# Substitutions in an antibody Fv against a Rosistilla oblonga DUF4351 protein

The target was a DUF4351 domain-containing protein from Rosistilla oblonga, possibly a single domain of it: MPTIAEEWKEEGRQEGRQEGRQEGAMIGQVLAYQQFLGRPTSGEEALLAMESGELRALFQQLDAEFRKLRR

The starting Fv, with its heavy chain (HC) and light chain (LC) each numbered sequentially: VH: EVQLVESGGGLVQPGGSLRLSCAASGFTVSDRSIHWVRQAPGKGLEWVASIKPSVGSTYYADSVKGRFTISADTSKNTAYLQMNSLRAEDTAVYYCARLGDGDSPGAFQYWGQGTLVTVSS VL: DIQMTQSPSSLSASVGDRVTITCRASQSNVIGLAWYQQKPGKAPKLLIYSFTNLASGVPSRFSGSRSGTDFTLTISSLQPEDFATYYCQQFTPDNIYTFGQGTKVEIK

In silico complex, binder last:
């Protein structure tokens, strides 16, 4: 039987992998929005350096701006 | 409880070097960005540098680029600021700081008490 | 060149007054804007984050607002404990953090 500590370590690894995939997808969306909107493009390294709340705030601002351009 | 404790400040001559430490507790340094913010006597706040240890990214204010190096030792849960080629205008209280939890983009919720660096002959 | 221009540099006001402090960003790509209070000999204390959100434990007399690149901190009814220096601070996509020059608020 795994210990509680072993279960917590495995849960942490699974959450880290899922968060990495979600963060990678958001980074791709930010880069695409920046390119489409003609904004200065952040490099992937700069977006990876943001904390997740910062990246989310940037994404939400770009997404709102993109949606305003639709006719 | 999140805590940040700076150390390593002191008196140093122009052109000298000093290393500051920021010991963190209540969170794991490898999971968060750590920042240095300084305040010259009687002056305002100036952001200096940041590190995100999980990806190894570092950023610097133009005023310190090429002279200061931010680093982290995750095994000691500590960030460092190596300051080289020090100038009189680097005299300041140096704070380490961390962003708040949740959706507070770019806002420093947690601050240390500060450590004084005096650059004078 | 990312800069925050904060005004006024100082002001004097009476208890009960409405106080307004402004910051202007040099660029329109501000992701986040925060306001801090700092009392002599202490580290800054976060008041407002994300332009308008009140930090935990901060009295409701403090509020933040945004109009384009102009940002405002308002104290609706100044109290004696609000004697302090106030700073705005922005964050942009370049991972650069920039503070305003500060506003010293003196009571009376």
């Amino acid at each position: 039987m795994p210990t509680i500590a072993e279960e917590w370590k495995e849960e942490g690894r699974q959450e880290g992998r899922q968060e990495g995939r979600q963060e990678g997808a958001m980074i791709g969306q930010v880069l695409a929005y920046q390119q489409f909107l003609g904004r200065p493009t952040s490099g992937e390294e700069a977006l990876l350096a943001m904390e997740s709340g910062e990246l989310r705030a940037l994404f939400q601002q770009l997404d709102a701006e993109f949606r305003k351009l639709r006719r | 409880e999140v805590q940040l404790v700076e150390s390593g400040g002191g008196l140093v001559q122009p052109g000298g070097s000093l290393r500051l430490s920021c010991a963190a507790s209540g969170f794991t340094v490898s999971d968060r960005s750590i920042h240095w913010v300084r305040q010259a006597p009687g002056k305002g706040l100036e952001w200096v540098a940041s590190i995100k240890p999980s990806v190894g990214s570092t950023y610097y204010a133009d005023s310190v680029k090429g002279r200061f190096t931010i680093s982290a030792d995750t095994s000691k849960n500590t960030a460092y600021l190596q300051m080289n080629s020090l100038r009189a205008e680097d005299t300041a209280v140096y704070y380490c700081a961390r962003l708040g939890d949740g959706d507070s983009p770019g806002a420093f919720q947690y601050w240390g008490q500060g450590t004084l660096v005096t650059v004078s002959s | 060149d990312i800069q925050m221009t904060q005004s006024p540099s100082s002001l004097s006001a009476s208890v009960g007054d409405r106080v307004t402090i402004t910051c202007r960003a040099s660029q329109s790509n501000v992701i986040g804007l925060a306001w801090y209070q700092q009392k002599p000999g202490k580290a800054p204390k976060l008041l407002i984050y994300s332009f308008t959100n009140l930090a935990s434990g901060v009295p409701s007399r403090f509020s933040g607002s945004r109009s384009g690149t102009d940002f405002t901190l308002t104290i609706s009814s100044l109290q004696p404990e609000d004697f302090a220096t106030y700073y705005c601070q922005q964050f942009t996509p370049d991972n650069i953090y920039t503070f305003g020059q500060g506003t010293k608020v003196e009571i009376k």

All structures and outcomes here came from computational prediction, and none was measured in an assay.

1. According to the structural model, HC Arg32Tyr greatly decreased binding relative to the starting design. In CDR-H1, Arg32 had packed against target Glu51 and formed a salt bridge with it. Tyrosine is neutral and carries a rigid ring, but the mutant had no reliable pose to show whether charge or shape mattered.

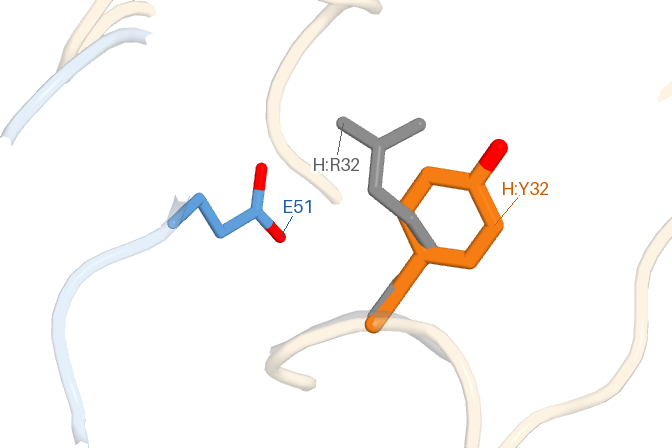
HC Arg32Tyr beside target Glu51, with the old side chain in gray, the new one in orange and the target in blue. These views use one predicted model apiece and draw its polar contacts as dashes; some don't hold up in repeat predictions, and the text doesn't count them.

2. When HC Leu99Asp, LC Phe91Leu and LC Pro93Ile were introduced together, predicted binding was much weakened. These CDR3 residues had lain against the target: Leu99 on Glu51 and Glu54, Phe91 on Met50 and Glu54, and Pro93 on Leu58. An aspartate beside two glutamates might be repelled, though no dependable complex emerged to confirm this.

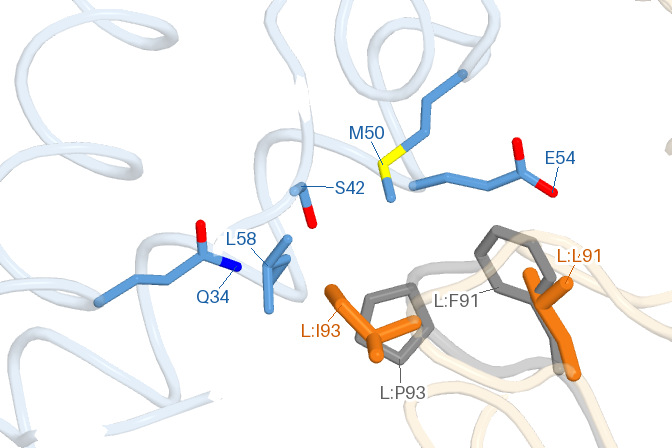
LC Pro93Ile and Phe91Leu overlaid on the earlier pose, near target Met50, Glu54 and Leu58.

3. For LC Val30Leu, the predicted outcome was essentially no change in affinity. Val30 in CDR-L1 had only grazed target Gln61. Leu30 made a backbone hydrogen bond to it, and LC Ile31 gained packing on target Met50, but these additions brought no clear benefit and the substitution was dropped.

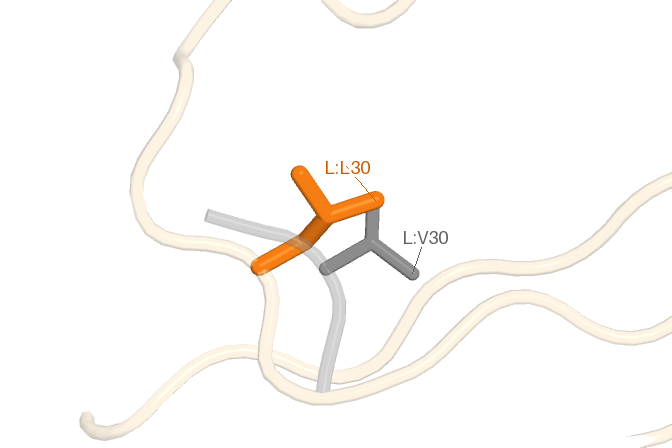
LC Val30Leu, with no target residue near enough to be drawn.

4. The HC Tyr59Trp mutant was a far weaker predicted hit than the starting design. Tyr59 in CDR-H2 had rested on target Ala49, and with tryptophan the Fv could not be placed with confidence. The larger ring may not have fitted against this part of the helix.

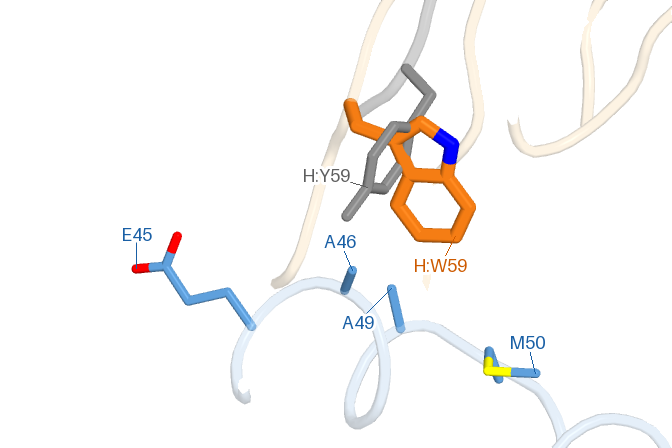
HC Tyr59Trp with target Glu45, Ala46, Ala49 and Met50.

5. HC Lys52Arg, HC Gly102Ser and LC Ile31Val together gave likely better binding in the model. Arg52 kept lysine's hydrogen bonds to the backbone of target Leu48 and Met50 and its packing on Ala49, while Ser102, like the glycine, hardly reached target Gly53. Val31 still packed on target Ala57 and Leu58 but lacked the backbone bond to Gln61. HC Ser33 gained a hydrogen bond to target Glu51, whereas HC Leu99 lost its packing there and LC Tyr97 lost its bond to target Glu54. These mixed changes did not explain the gain, and all three substitutions entered the working design.

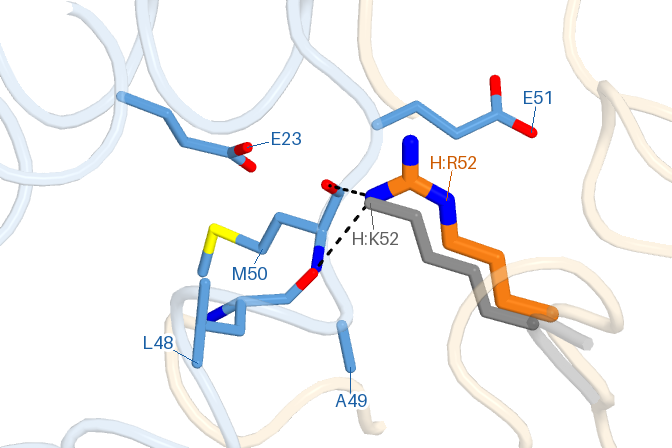
HC Lys52Arg with target Glu23, Leu48, Ala49 and Met50.

6. The model indicated that HC Gly106Glu, LC Phe91Trp and LC Pro93Thr sharply decreased binding, leaving no trustworthy pose. Gly106 in CDR-H3 had bonded to target Glu54 through its backbone, so a glutamate there could have brought both crowding and repulsion. The two LC substitutions also altered residues lying on target Met50, Glu54 and Leu58, so the cause remained open.

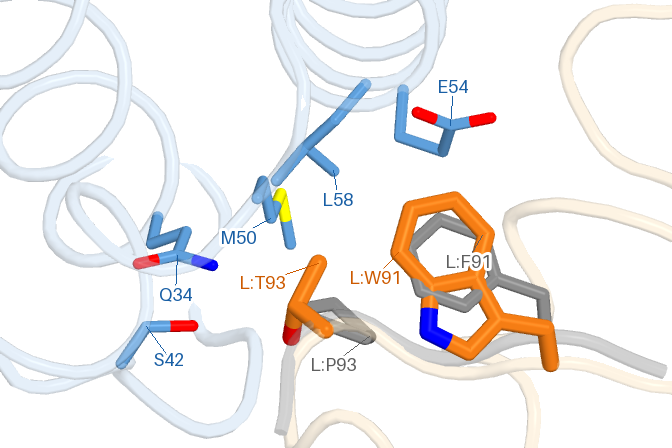
LC Pro93Thr and Phe91Trp overlaid on the earlier pose, near target Met50, Glu54 and Leu58.

7. With HC Val55Ala, LC Ser28Gly and LC Phe91Ile added to the working design, predicted binding fell steeply and the pose became uncertain. Val55 had only brushed target Leu48, and Ser28 had no consistent contact. Removing the Phe91 ring from target Met50 and Glu54 was therefore the likeliest cause, though it was not tested alone.

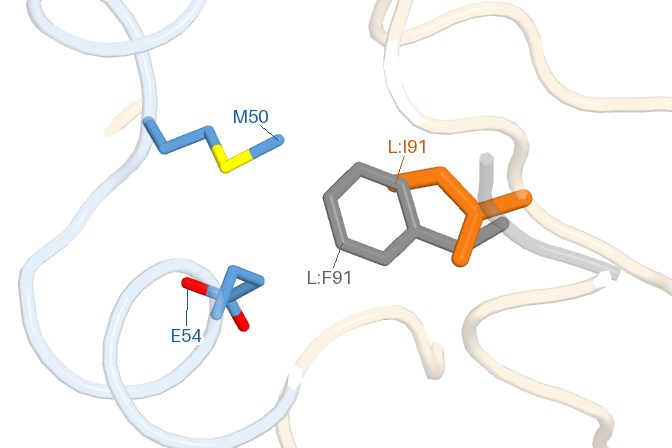
LC Phe91Ile overlaid on the earlier pose, beside target Met50 and Glu54.

8. For LC Pro93Ile alone, the prediction was a gain of affinity. Proline had packed only on target Leu58. Isoleucine kept that contact, reached Pro40 and Ser42 in a target loop, and made a backbone hydrogen bond to Ser42, while LC Asp94 gained one to the backbone of target Gly43. Replacing proline frees a backbone NH and relaxes the chain, which may have helped CDR-L3 meet this loop. The substitution was kept, and its success suggested that mutant 2 had suffered from its other changes.

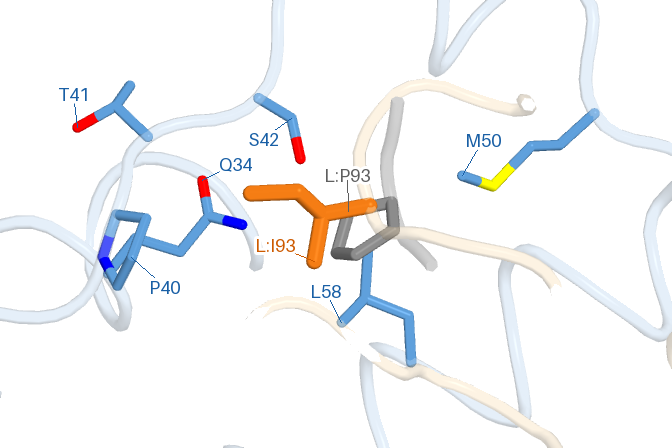
LC Pro93Ile with target Pro40, Ser42 and Leu58.

9. The mutant carrying LC Val30Phe and LC Ile93Leu was a weaker predicted hit than the working design. Phe30 lost valine's faint contact with target Gln61. Leu93 still packed on target Pro40 and Leu58, but its contacts with Ser42 disappeared, as did the bond from LC Asp94 to target Gly43. HC Arg52 and Tyr59 also lost some packing, and a new bond from LC Asn95 to the backbone of target Ala46 apparently did not compensate.

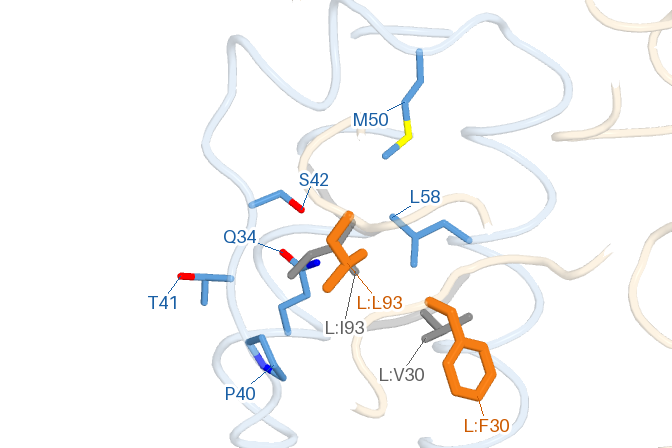
LC Ile93Leu and Val30Phe, with target Pro40, Ser42 and Leu58 among the residues drawn.

10. LC Phe51Trp with LC Tyr97Arg was predicted to bind better. Position 51 in CDR-L2 only skimmed target Gln61 with either ring. In CDR-L3, however, Arg97 formed a salt bridge with target Glu54, which tyrosine had by then scarcely touched. This charge pairing was the most plausible source of the gain, although it was not isolated. HC Leu99 regained packing on target Glu51, while HC Ser33 lost a hydrogen bond and LC Val31 and Ile93 each lost some packing. Both substitutions were carried forward.

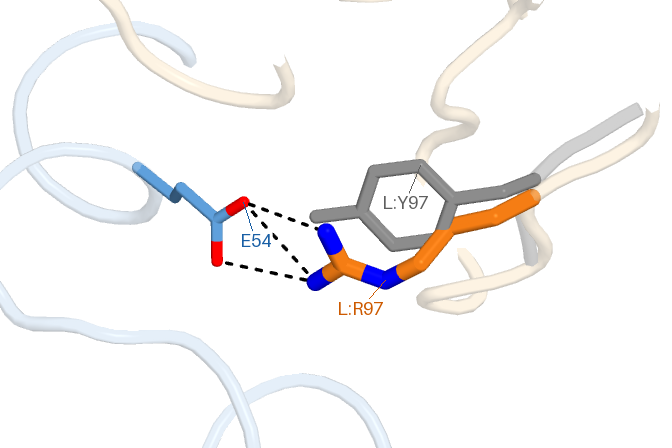
LC Tyr97Arg beside target Glu54.

11. According to the model, HC Ser33Asp, HC Ser102Ala and LC Arg97Leu greatly decreased binding, and no convincing complex formed. Ser33 had packed on target Glu51 and bonded to it through the backbone, while Ser102 had no stable contact. Adding a negative charge near Glu51 while removing the positive partner of target Glu54 probably suited this acidic patch poorly.

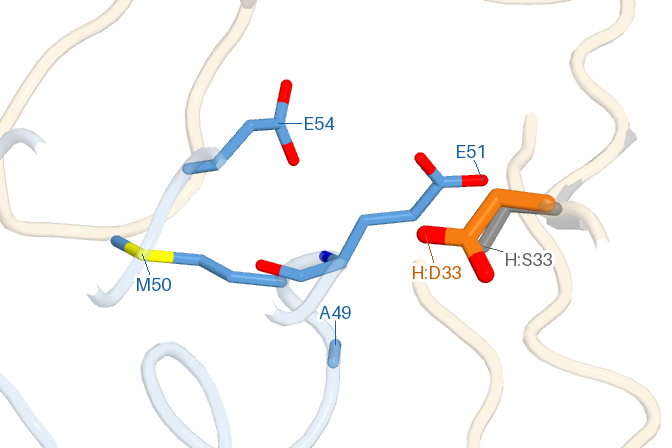
HC Ser33Asp overlaid on the earlier pose, near target Glu51 and Glu54.

12. When HC Tyr59Glu and LC Arg97Pro were introduced, modelled binding was severely weakened, with no reliable pose. Tyr59 had covered target Glu45, Ala46 and Ala49, where glutamate would offer less surface and a like charge. Proline could not replace the salt bridge to target Glu54 and might also have distorted CDR-L3.

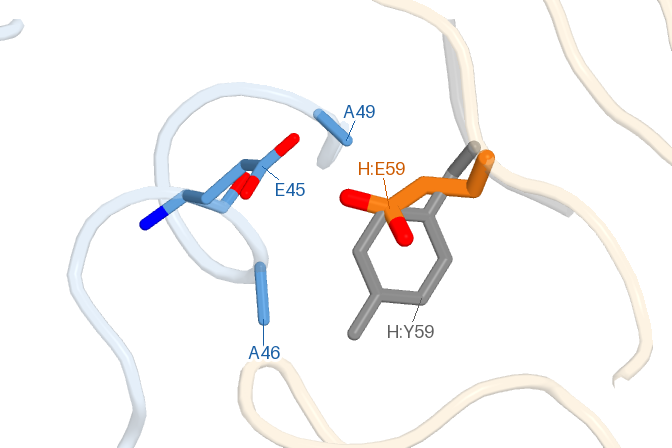
HC Tyr59Glu overlaid on the earlier pose, with target Glu45, Ala46 and Ala49.

13. For HC Ser54Leu, LC Phe91Trp and LC Ile93Leu, the predicted outcome was a loss of affinity. Position 54 stayed clear of the target, and Trp91 preserved the packing on target Met50 and Glu54. Leu93 packed on target Pro40 and Leu58 but, as in mutant 9, lacked the bond to Ser42, hinting that isoleucine's branching positioned the loop better. Among other shifts, LC Trp51 gained packing on target Gln61 and HC Gly106 lost its bond to target Glu54.

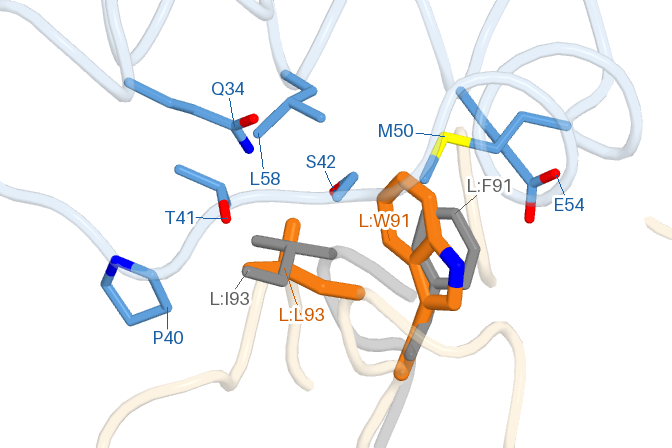
LC Ile93Leu and Phe91Trp with target Pro40, Ser42, Met50, Glu54 and Leu58.

14. The mutant with HC Arg52Tyr, HC Leu99Asn and HC Pro105Asn was a much weaker predicted hit and could not be confidently positioned. In the working design, Arg52 formed a salt bridge with target Glu23 as well as its bonds to the Leu48 and Met50 backbone. Leu99 and Pro105 together covered target Glu51, Glu54 and Ala57. Losing the charge, the nonpolar packing or both could have been responsible.

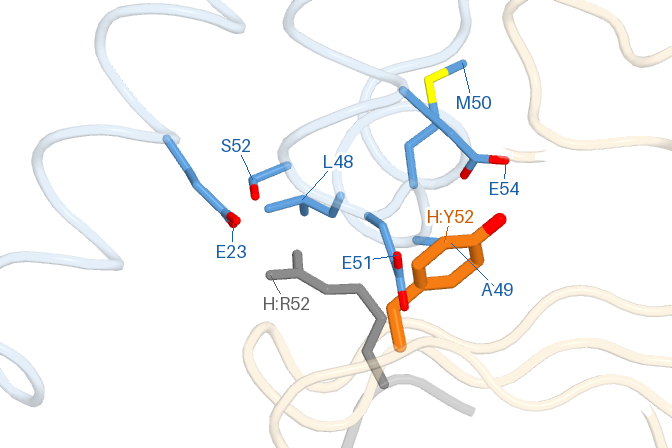
HC Arg52Tyr overlaid on the earlier pose, near target Glu23, Leu48 and Met50.

15. HC Ser33His, LC Phe91Asn and LC Asp94Met were expected to make binding far worse. His33 retained serine's contacts with target Glu51. Asn91 traded aromatic packing on target Met50 and Glu54 for a hydrogen bond to Glu54, and Met94 lost the bond to target Gly43. HC Arg52, Tyr59 and Pro105 also lost contacts, which apparently outweighed gains by LC Ile93 and Asn95.

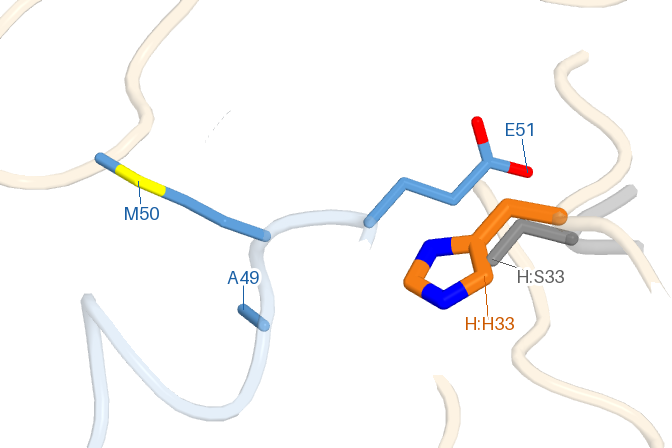
HC Ser33His with target Ala49, Met50 and Glu51.

16. In the structural model, HC Arg32Leu with HC Ser54Ala left binding about the same, and neither was kept. Leu32 packed on target Glu51 in place of the salt bridge, and position 54 remained out of contact. That bridge thus seemed dispensable here, suggesting that mutant 1 had suffered more from tyrosine's shape than from lost charge.

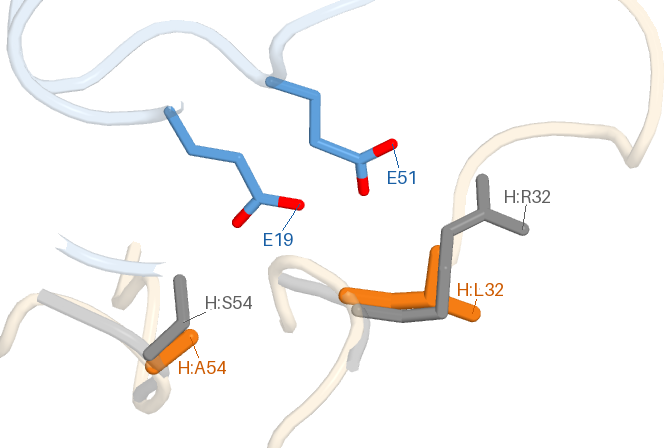
HC Arg32Leu and Ser54Ala with target Glu19 and Glu51.

17. When HC Ser33Asp, LC Phe91Ile and LC Arg97Asn were combined, predicted binding dropped sharply and no dependable pose remained. As in mutant 11, an acid replaced the serine beside target Glu51 while target Glu54 lost its arginine partner. The ring on target Met50 was also removed, and these effects could not be separated.

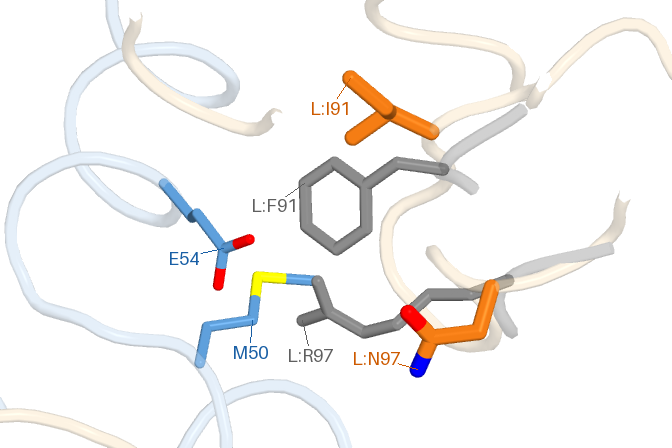
LC Phe91Ile and Arg97Asn overlaid on the earlier pose, beside target Met50 and Glu54.

The best design was mutant 10, which carried HC Lys52Arg and Gly102Ser with LC Ile31Val, Phe51Trp, Pro93Ile and Tyr97Arg. It had a confidently modelled interface and was predicted to bind far better than the start.

Its sequence was: VH: EVQLVESGGGLVQPGGSLRLSCAASGFTVSDRSIHWVRQAPGKGLEWVASIRPSVGSTYYADSVKGRFTISADTSKNTAYLQMNSLRAEDTAVYYCARLGDSDSPGAFQYWGQGTLVTVSS VL: DIQMTQSPSSLSASVGDRVTITCRASQSNVVGLAWYQQKPGKAPKLLIYSWTNLASGVPSRFSGSRSGTDFTLTISSLQPEDFATYYCQQFTIDNIRTFGQGTKVEIK

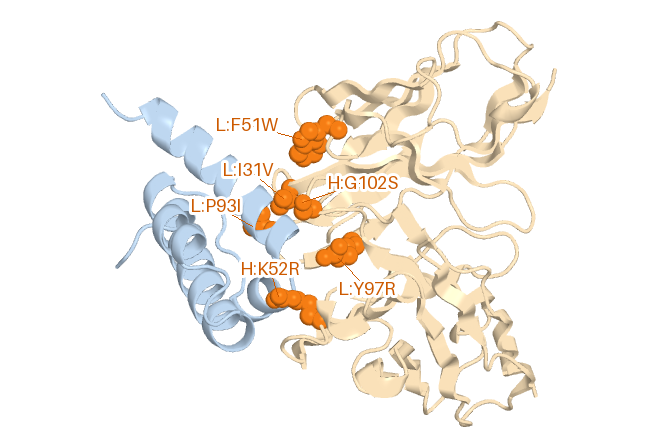
The final complex, with the target in pale blue, the Fv in pale orange and the substituted side chains as orange spheres.

Overall, the predictions favored a binder that met the target's glutamates with positive charge and nonpolar packing. LC Arg97 paired with target Glu54, and HC Arg52 paired with target Glu23 while bonding to the Leu48 and Met50 backbone. HC Ser33, Leu99, Pro105 and Gly106 fitted around target Glu51 and Glu54, and HC position 32 accepted arginine or leucine but not tyrosine.

They also favored tyrosine at HC 59 over target Ala46 and Ala49, phenylalanine at LC 91 on target Met50, and isoleucine at LC 93, with Asp94 beside it, against the target's Pro40 to Gly43 loop. Changes to avoid were tryptophan at HC 59 and, on the less certain evidence of combined substitutions, new acids facing the target's glutamates, loss of the ring at LC 91 or the arginine at LC 97, and leucine at LC 93.